Engineer: What is the target?

Analyst: It is a MerR family transcriptional regulator, or possibly just one domain of it. The site is mostly helical, with hydrophobic side chains set among charged ones and a short loop at one edge.

Engineer: Here is the target sequence: MAREKYILVSHYCKHAQIEDSFLKNLHEYGLVTFEKKENDVFIDEKDISEIEKMFRLHTDLGINFEGLDAIKQMLKRMKKMEKQLDLLQKKLGFYQTN

And here is the starting design, an 82-residue minibinder: NSSEESAEEFQEALEMAEEAAEELIEELGSSPIMKLLISIAAGLAAVFLHRKARKSGSKVTREQARSGVKKLVDFFIDVFNN

Predicted starting complex, target first:
């Protein structure tokens, strides 16, 4: 029961045909979180979809780890700006309705 | 390859990626932020796919452009909505 939502990295990489080094590099760049228990390394099952998307971008488009990190940071900044625009639009609505 | 030939091949890749972007805008909706994300994905797909094709002595195909843009947009949406 303790591991229902976590997956052993070595087993996952074998099943998904993804090199262990790819996940280690994602971790080094802060793109995935590892849970270490007893000498084994685990990942959260909910992160698998994003990991696989990053893997395919890497293999199919040749985007390196620095590129993946830069893209994620750019998207986070864009999301922050989109939230600020939404707040400003709501403030304009309140002003106009006085 | 000459610099003119490489520039023509990149332009072809960009045109194919932009076609895929237009298809995605029709499919996913035309909000300003979605259009921006899809446009960025098309540009990035063209750049990276062209670079990869040059290393292997090949050209970007229409299917590669379509697939690459879709993969980037899927990733963008996932990150943007988290």
């Amino acid at each position: 029961m303790a591991r229902e939502k976590y997956i052993l990295v070595s087993h996952y990489c074998k099943h998904a045909q993804i090199e262990d080094s790819f996940l280690k590099n994602l971790h080094e760049y802060g793109l995935v979180t590892f849970e270490k228990k007893e000498n084994d390394v685990f990942i959260d099952e909910k992160d698998i979809s994003e990991i696989e998307k990053m893997f395919r971008l890497h293999t199919d488009l040749g985007i390196n780890f620095e590129g993946l990190d830069a893209i994620k940071q750019m998207l986070k900044r864009m999301k922050k700006m989109e939230k600020q625009l939404d707040l400003l639009q709501k403030k304009l609505g309140f002003y106009q309705t006085n | 390859n000459s610099s003119e030939e490489s520039a023509e091949e990149f332009q072809e890749a960009l045109e194919m990626a932009e076609e895929a972007a237009e298809e995605l805008i029709e499919e996913l909706g035309s909000s300003p932020i979605m259009k921006l994300l899809i446009s960025i994905a098309a540009g990035l797909a063209a750049v990276f796919l062209h670079r990869k094709a040059r290393k292997s002595g090949s050209k970007v195909t229409r299917e590669q452009a379509r697939s690459g843009v879709k993969k980037l947009v899927d990733f963008f949406i996932d990150v943007f909505n988290n």

How do they meet?

Analyst: Every structure and effect on binding here is a computed estimate, plausible but never measured. The binder uses its second and third helices. From the second, L36, L37 and I40 gather around target M78, L44 meets target I71, and F48 and L49 lie by target L61. From the third, L72, F75, F76, V79 and F80 cover a stretch running from target E50 to E82. The starting design is our reference until a change improves on it.

Engineer: The first round is L36W, in the binder's second helix. What happens?

Analyst: Predicted affinity is about the same. The leucine rests against target M78, whereas the tryptophan finds no lasting contact. Losing that touch costs nothing evident, which suggests it contributes little. We keep leucine.

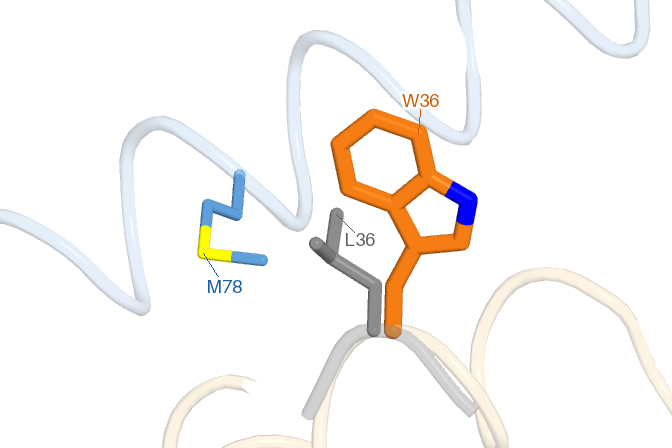
L36W near target M78, with the old side chain in gray, the new one in orange and target residues in blue. Throughout, dashed lines are the polar contacts of just the one model drawn; the text goes by what most predictions agree on, which may be fewer bonds.

Engineer: What about L72I, in the third helix?

Analyst: That gives lower predicted affinity, so it is dropped. Isoleucine meets the same target residues as leucine, L57 and L61. Elsewhere, binder I33 reaches target E82, binder K52 settles against D60 and L61, and binder D78 is no longer close to the like-charged E50. None of this explains a loss. Isoleucine branches nearer the backbone, so it may fit this hydrophobic patch, or the helix itself, less comfortably.

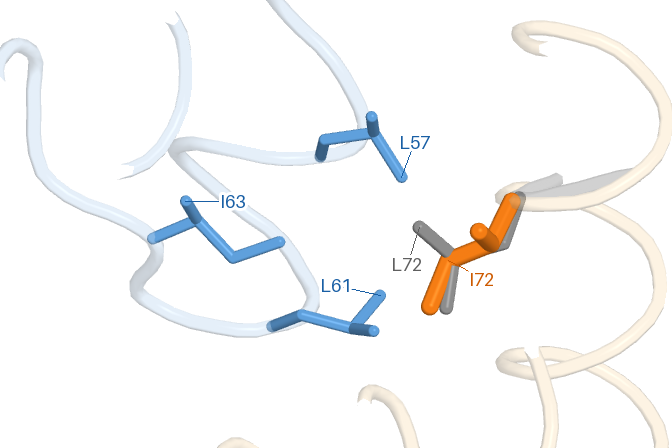
L72I with target L57, L61 and I63.

Engineer: And K71L, one position earlier?

Analyst: Predicted affinity is higher. The lysine forms a salt bridge with target D60. Leucine gives that up and lies against target R56 and L57, while binder D78 comes into contact with target K53. An exposed salt bridge competes with water, so covering L57 and the hydrocarbon stem of the arginine is probably worth more. The K71L design becomes the reference.

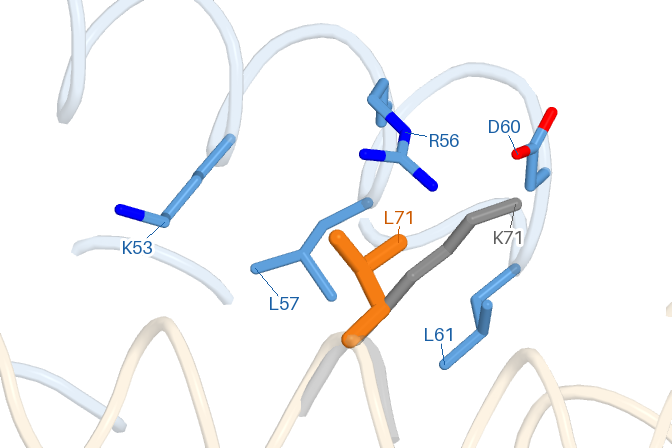
K71L with target K53, R56, L57, D60 and L61.

Engineer: How does L72K fare?

Analyst: It has much lower predicted affinity. Where leucine nestles against target L57 and L61, lysine leaves the binder without any reliably predicted placement, so its contacts can't be read. A likely cause is the cost of pushing a charge between hydrophobic side chains. Leucine stays.

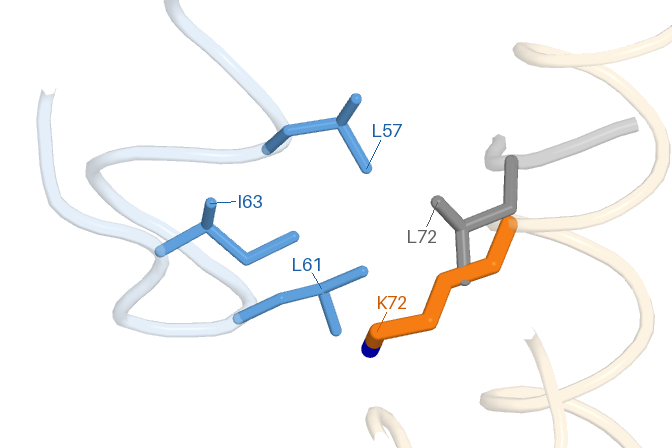
L72K with target L57, L61 and I63.

Engineer: What does R54A do, in the second helix?

Analyst: It leaves predicted affinity essentially unchanged. Neither arginine nor alanine keeps in contact with the target, so the position appears to lie outside the interface. The reference stands.

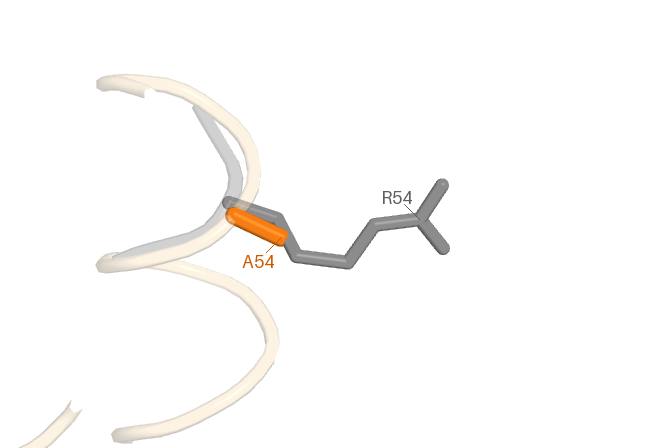
R54A, with no target residue near enough to be drawn.

Engineer: And D78K, a charge reversal in the binder's third helix?

Analyst: There is no real difference in predicted affinity. The aspartate touches target K53 and forms a salt bridge with it. Lysine loses the bridge but lies along both E50 and K53, and binder L71 trades its contact with target L57 for one with D60. The target offers both charges here, which may be why either sign is tolerated. We keep aspartate.

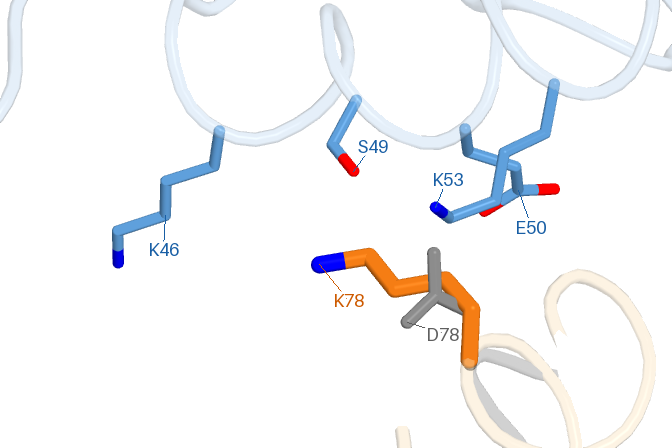
D78K with target K46, S49, E50 and K53.

Engineer: What comes of F48D, in the second helix?

Analyst: Predicted affinity is far lower, and the change is discarded. The phenylalanine ring spans target L61 and the loop residue I63, while aspartate reaches only L61. The penalty probably comes both from uncovering hydrophobic surface and from placing a carboxylate against a leucine, which cannot compensate it for lost water.

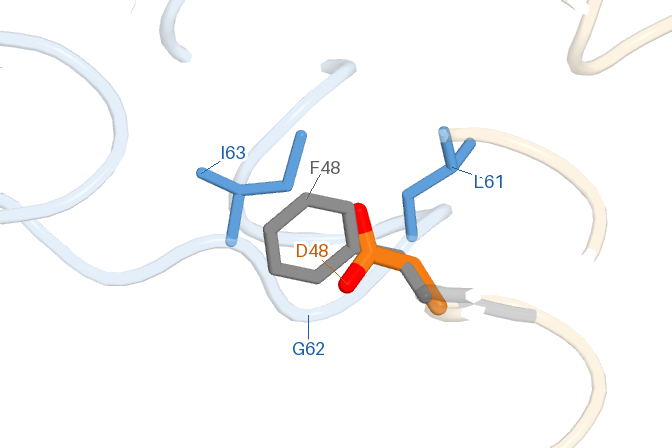
F48D with target L61, G62 and I63.

Engineer: Then L37I, further up that helix?

Analyst: Here predicted affinity is much lower. Leucine sits firmly against target M78, but isoleucine only grazes it. The two have identical composition, so shape is the likely issue: this position seems to need bulk carried out toward the target, and isoleucine holds more of it near the backbone. The reference keeps leucine.

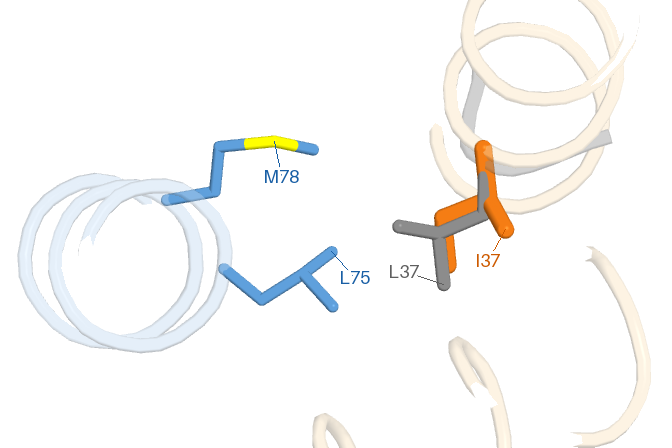
L37I with target L75 and M78.

Engineer: What about F80P, near the end of the third helix?

Analyst: The result is far lower predicted affinity. Phenylalanine lies against target M78, K79 and E82, and its backbone hydrogen-bonds to K79. Proline merely brushes E50, K72 and K76, a different set that points to a shifted pose. Binder F76 and V79 take up backbone hydrogen bonds to K79, and binder F75 loses target K72. Proline removes the ring and probably distorts the helix end too, and this round can't separate those effects. F80 stays.

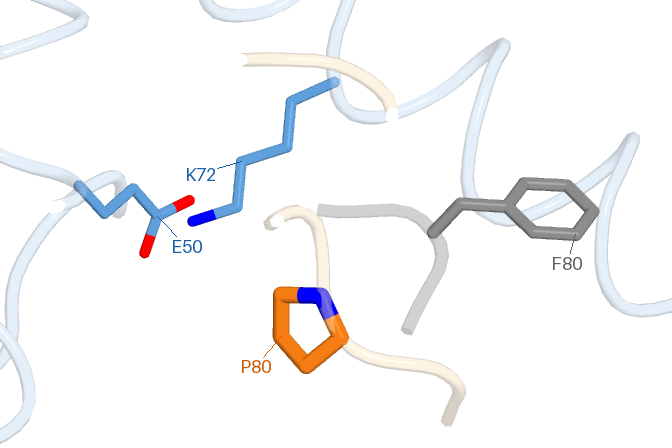
F80P with target E50 and K72, the old binder laid onto the new pose.

Engineer: How does K52Y turn out, in the second helix?

Analyst: It comes out with lower predicted affinity. Lysine hydrogen-bonds to the backbone of target T59 and D60. Tyrosine keeps only the bond to T59 and leans on D60, L61 and G62, while binder F48 loses its contact with L61. The ring may crowd F48 aside, and a flexible, positive side chain may better suit the backbone oxygens at this helix end. We stay with lysine.

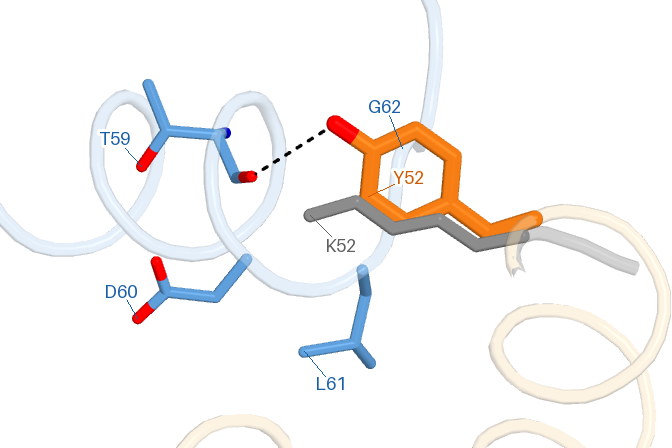
K52Y with target T59, D60, L61 and G62.

Engineer: And L36S?

Analyst: Predicted affinity holds about level. Serine only skims target M78, where leucine makes proper contact. With tryptophan and serine both tolerated, position 36 looks like a forgiving spot on the rim. The reference is unchanged.

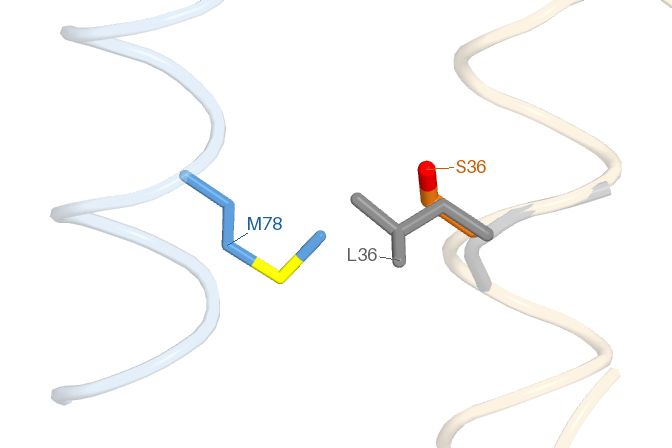
L36S with target M78.

Engineer: What is the effect of G68V, in the third helix?

Analyst: Predicted affinity is lower. Glycine hardly reaches target L61, and valine presses against it. Binder L71 also picks up target K53, but binder L72 loses L61 and binder K52 loses its hydrogen bond to the backbone of T59. The added bulk seems to act as a wedge, gaining its own contact at the expense of its neighbours. Glycine is retained.

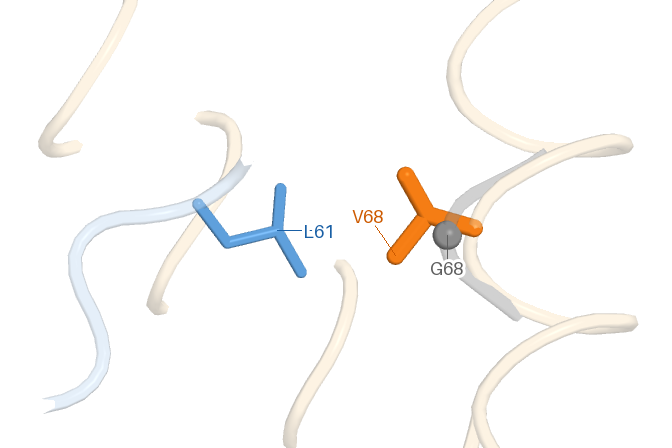
G68V with target L61.

Engineer: And F76A, two turns along?

Analyst: This one has higher predicted affinity. Phenylalanine touches target I71 and L75, and alanine only L75. However, binder F75 and F80 now both reach L75, and binder L71 gains target K53, though F80 lets go of E82. My inference is that the large ring holds the surfaces apart, and a methyl group lets the surrounding side chains close in. The reference is now K71L+F76A.

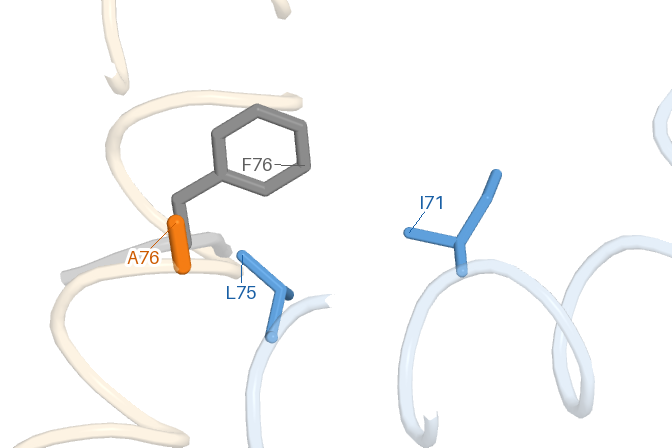
F76A with target I71 and L75.

Engineer: What happens with I40L, in the second helix?

Analyst: Predicted affinity barely moves. Both side chains rest on target M78, so the position of the branch appears to matter little here, unlike at binder positions 37 and 72. Isoleucine remains.

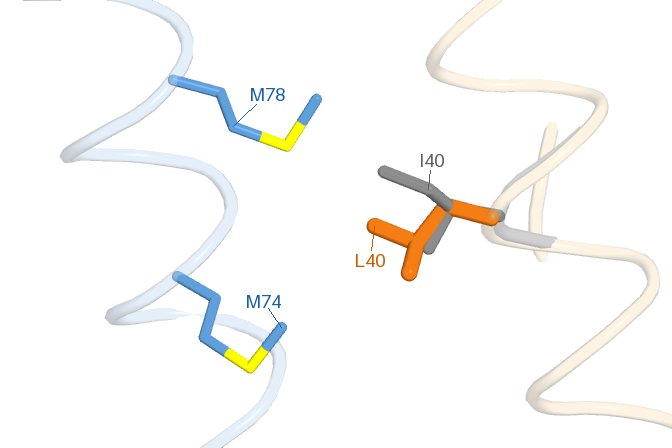
I40L with target M74 and M78.

Engineer: How about F80V?

Analyst: We get lower predicted affinity. In the reference, phenylalanine covers target L75, M78 and K79, with a backbone hydrogen bond to K79. Valine retains only a contact with K79, without the bond. It is hydrophobic, but apparently too short to reach the leucine and methionine. The change is set aside.

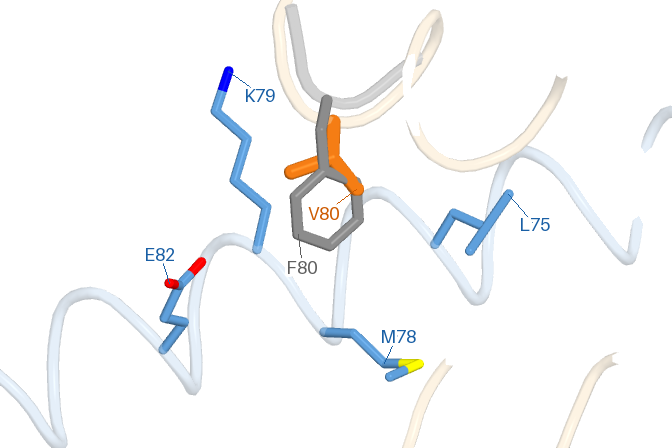
F80V with target L75, M78, K79 and E82.

Engineer: What does L37Y give?

Analyst: Predicted affinity is higher. Leucine touches only target M78, whereas tyrosine spreads across M74, L75 and M78. Nearby, binder S31 gains a hydrogen bond to target E82 and binder I33 meets M78 and M81, although binder I40 loses M78. Flexible methionines mould well around aromatic rings, and the result fits the idea from L37I that this position rewards reach. The reference becomes K71L+F76A+L37Y.

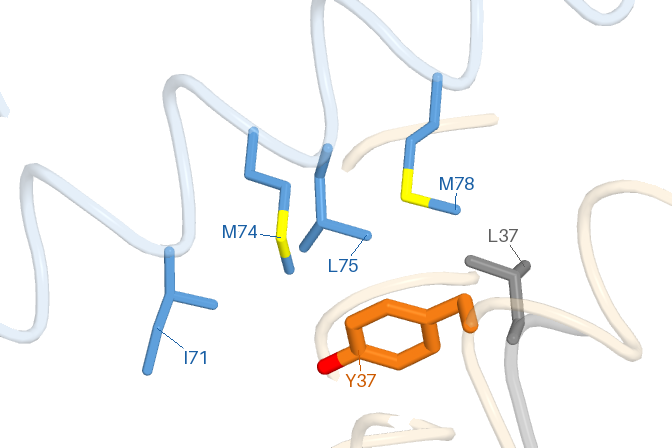
L37Y with target I71, M74, L75 and M78.

Engineer: And N82S, at the binder's tail?

Analyst: It makes no appreciable difference to predicted affinity. Either residue hydrogen-bonds to target K79 through its own backbone, so the side chain probably matters little. We keep asparagine.

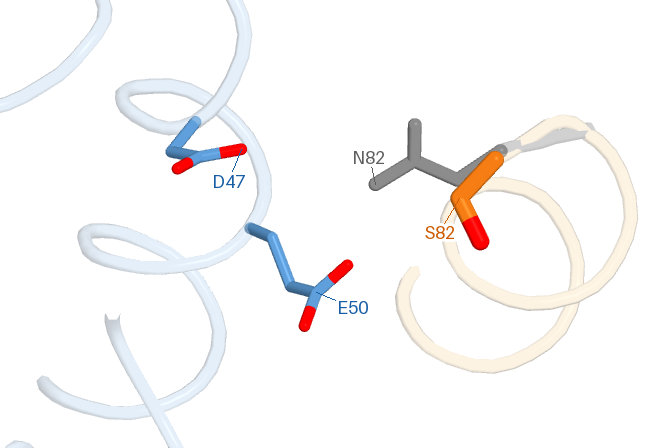
N82S with target D47 and E50.

Engineer: What about F80Y?

Analyst: Predicted affinity is lower, so the reference stands. Tyrosine keeps the backbone bond to target K79, still touches K79 and E82, and adds a hydrogen bond to E82, but it loses phenylalanine's contacts with L75 and M78. Binder S31 loses its own bond to E82 and binder I33 leaves M78 and M81, while I40 regains M78. The hydroxyl seems to draw the ring toward the glutamate and off the hydrophobic surface. Proline, valine and tyrosine all forfeit M78 from this position.

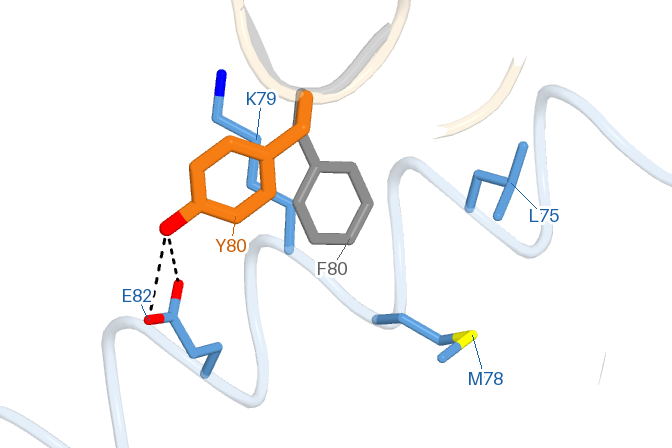
F80Y with target L75, M78, K79 and E82.

Engineer: Which design is best overall?

Analyst: The one carrying L37Y+F76A+K71L. Its predicted affinity is much higher than that of the starting design, and its interface is modelled with confidence. Its sequence is: NSSEESAEEFQEALEMAEEAAEELIEELGSSPIMKLYISIAAGLAAVFLHRKARKSGSKVTREQARSGVKLLVDFAIDVFNN

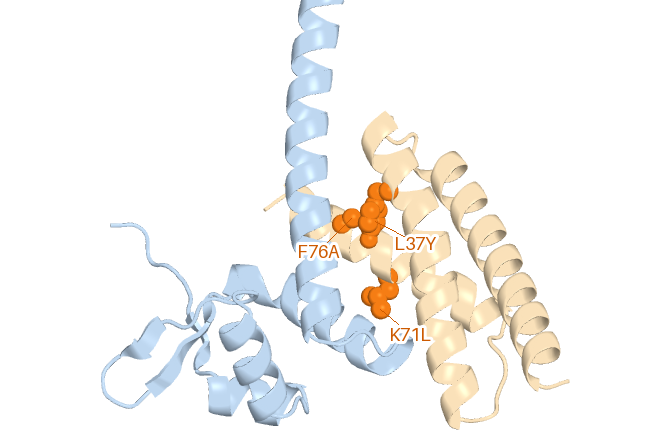
The whole final complex, with the target in pale blue, the binder in pale orange and the side chains that differ from the start as orange spheres.

Engineer: So what does this target want from a binder?

Analyst: The predictions favor close hydrophobic coverage of two patches. Around target L57, L61 and I63, they favor binder leucines at 71 and 72 and phenylalanine at 48, with glycine at 68 leaving room and lysine at 52 reaching the target backbone. Around target M74, L75 and M78, they favor tyrosine at binder position 37 and phenylalanine at 80, with a small alanine at 76. Binder F75 bridges the patches, though no round tests it. Binder positions 36, 40, 54, 78 and 82 tolerate the changes tried.

The predictions argue against charges at binder positions 48 and 72, isoleucine at 37 or 72, bulk at 68 or 76, and tyrosine at 52. At 80, they disfavor proline, a short side chain, or a hydroxyl that wins a hydrogen bond while giving up hydrophobic contact.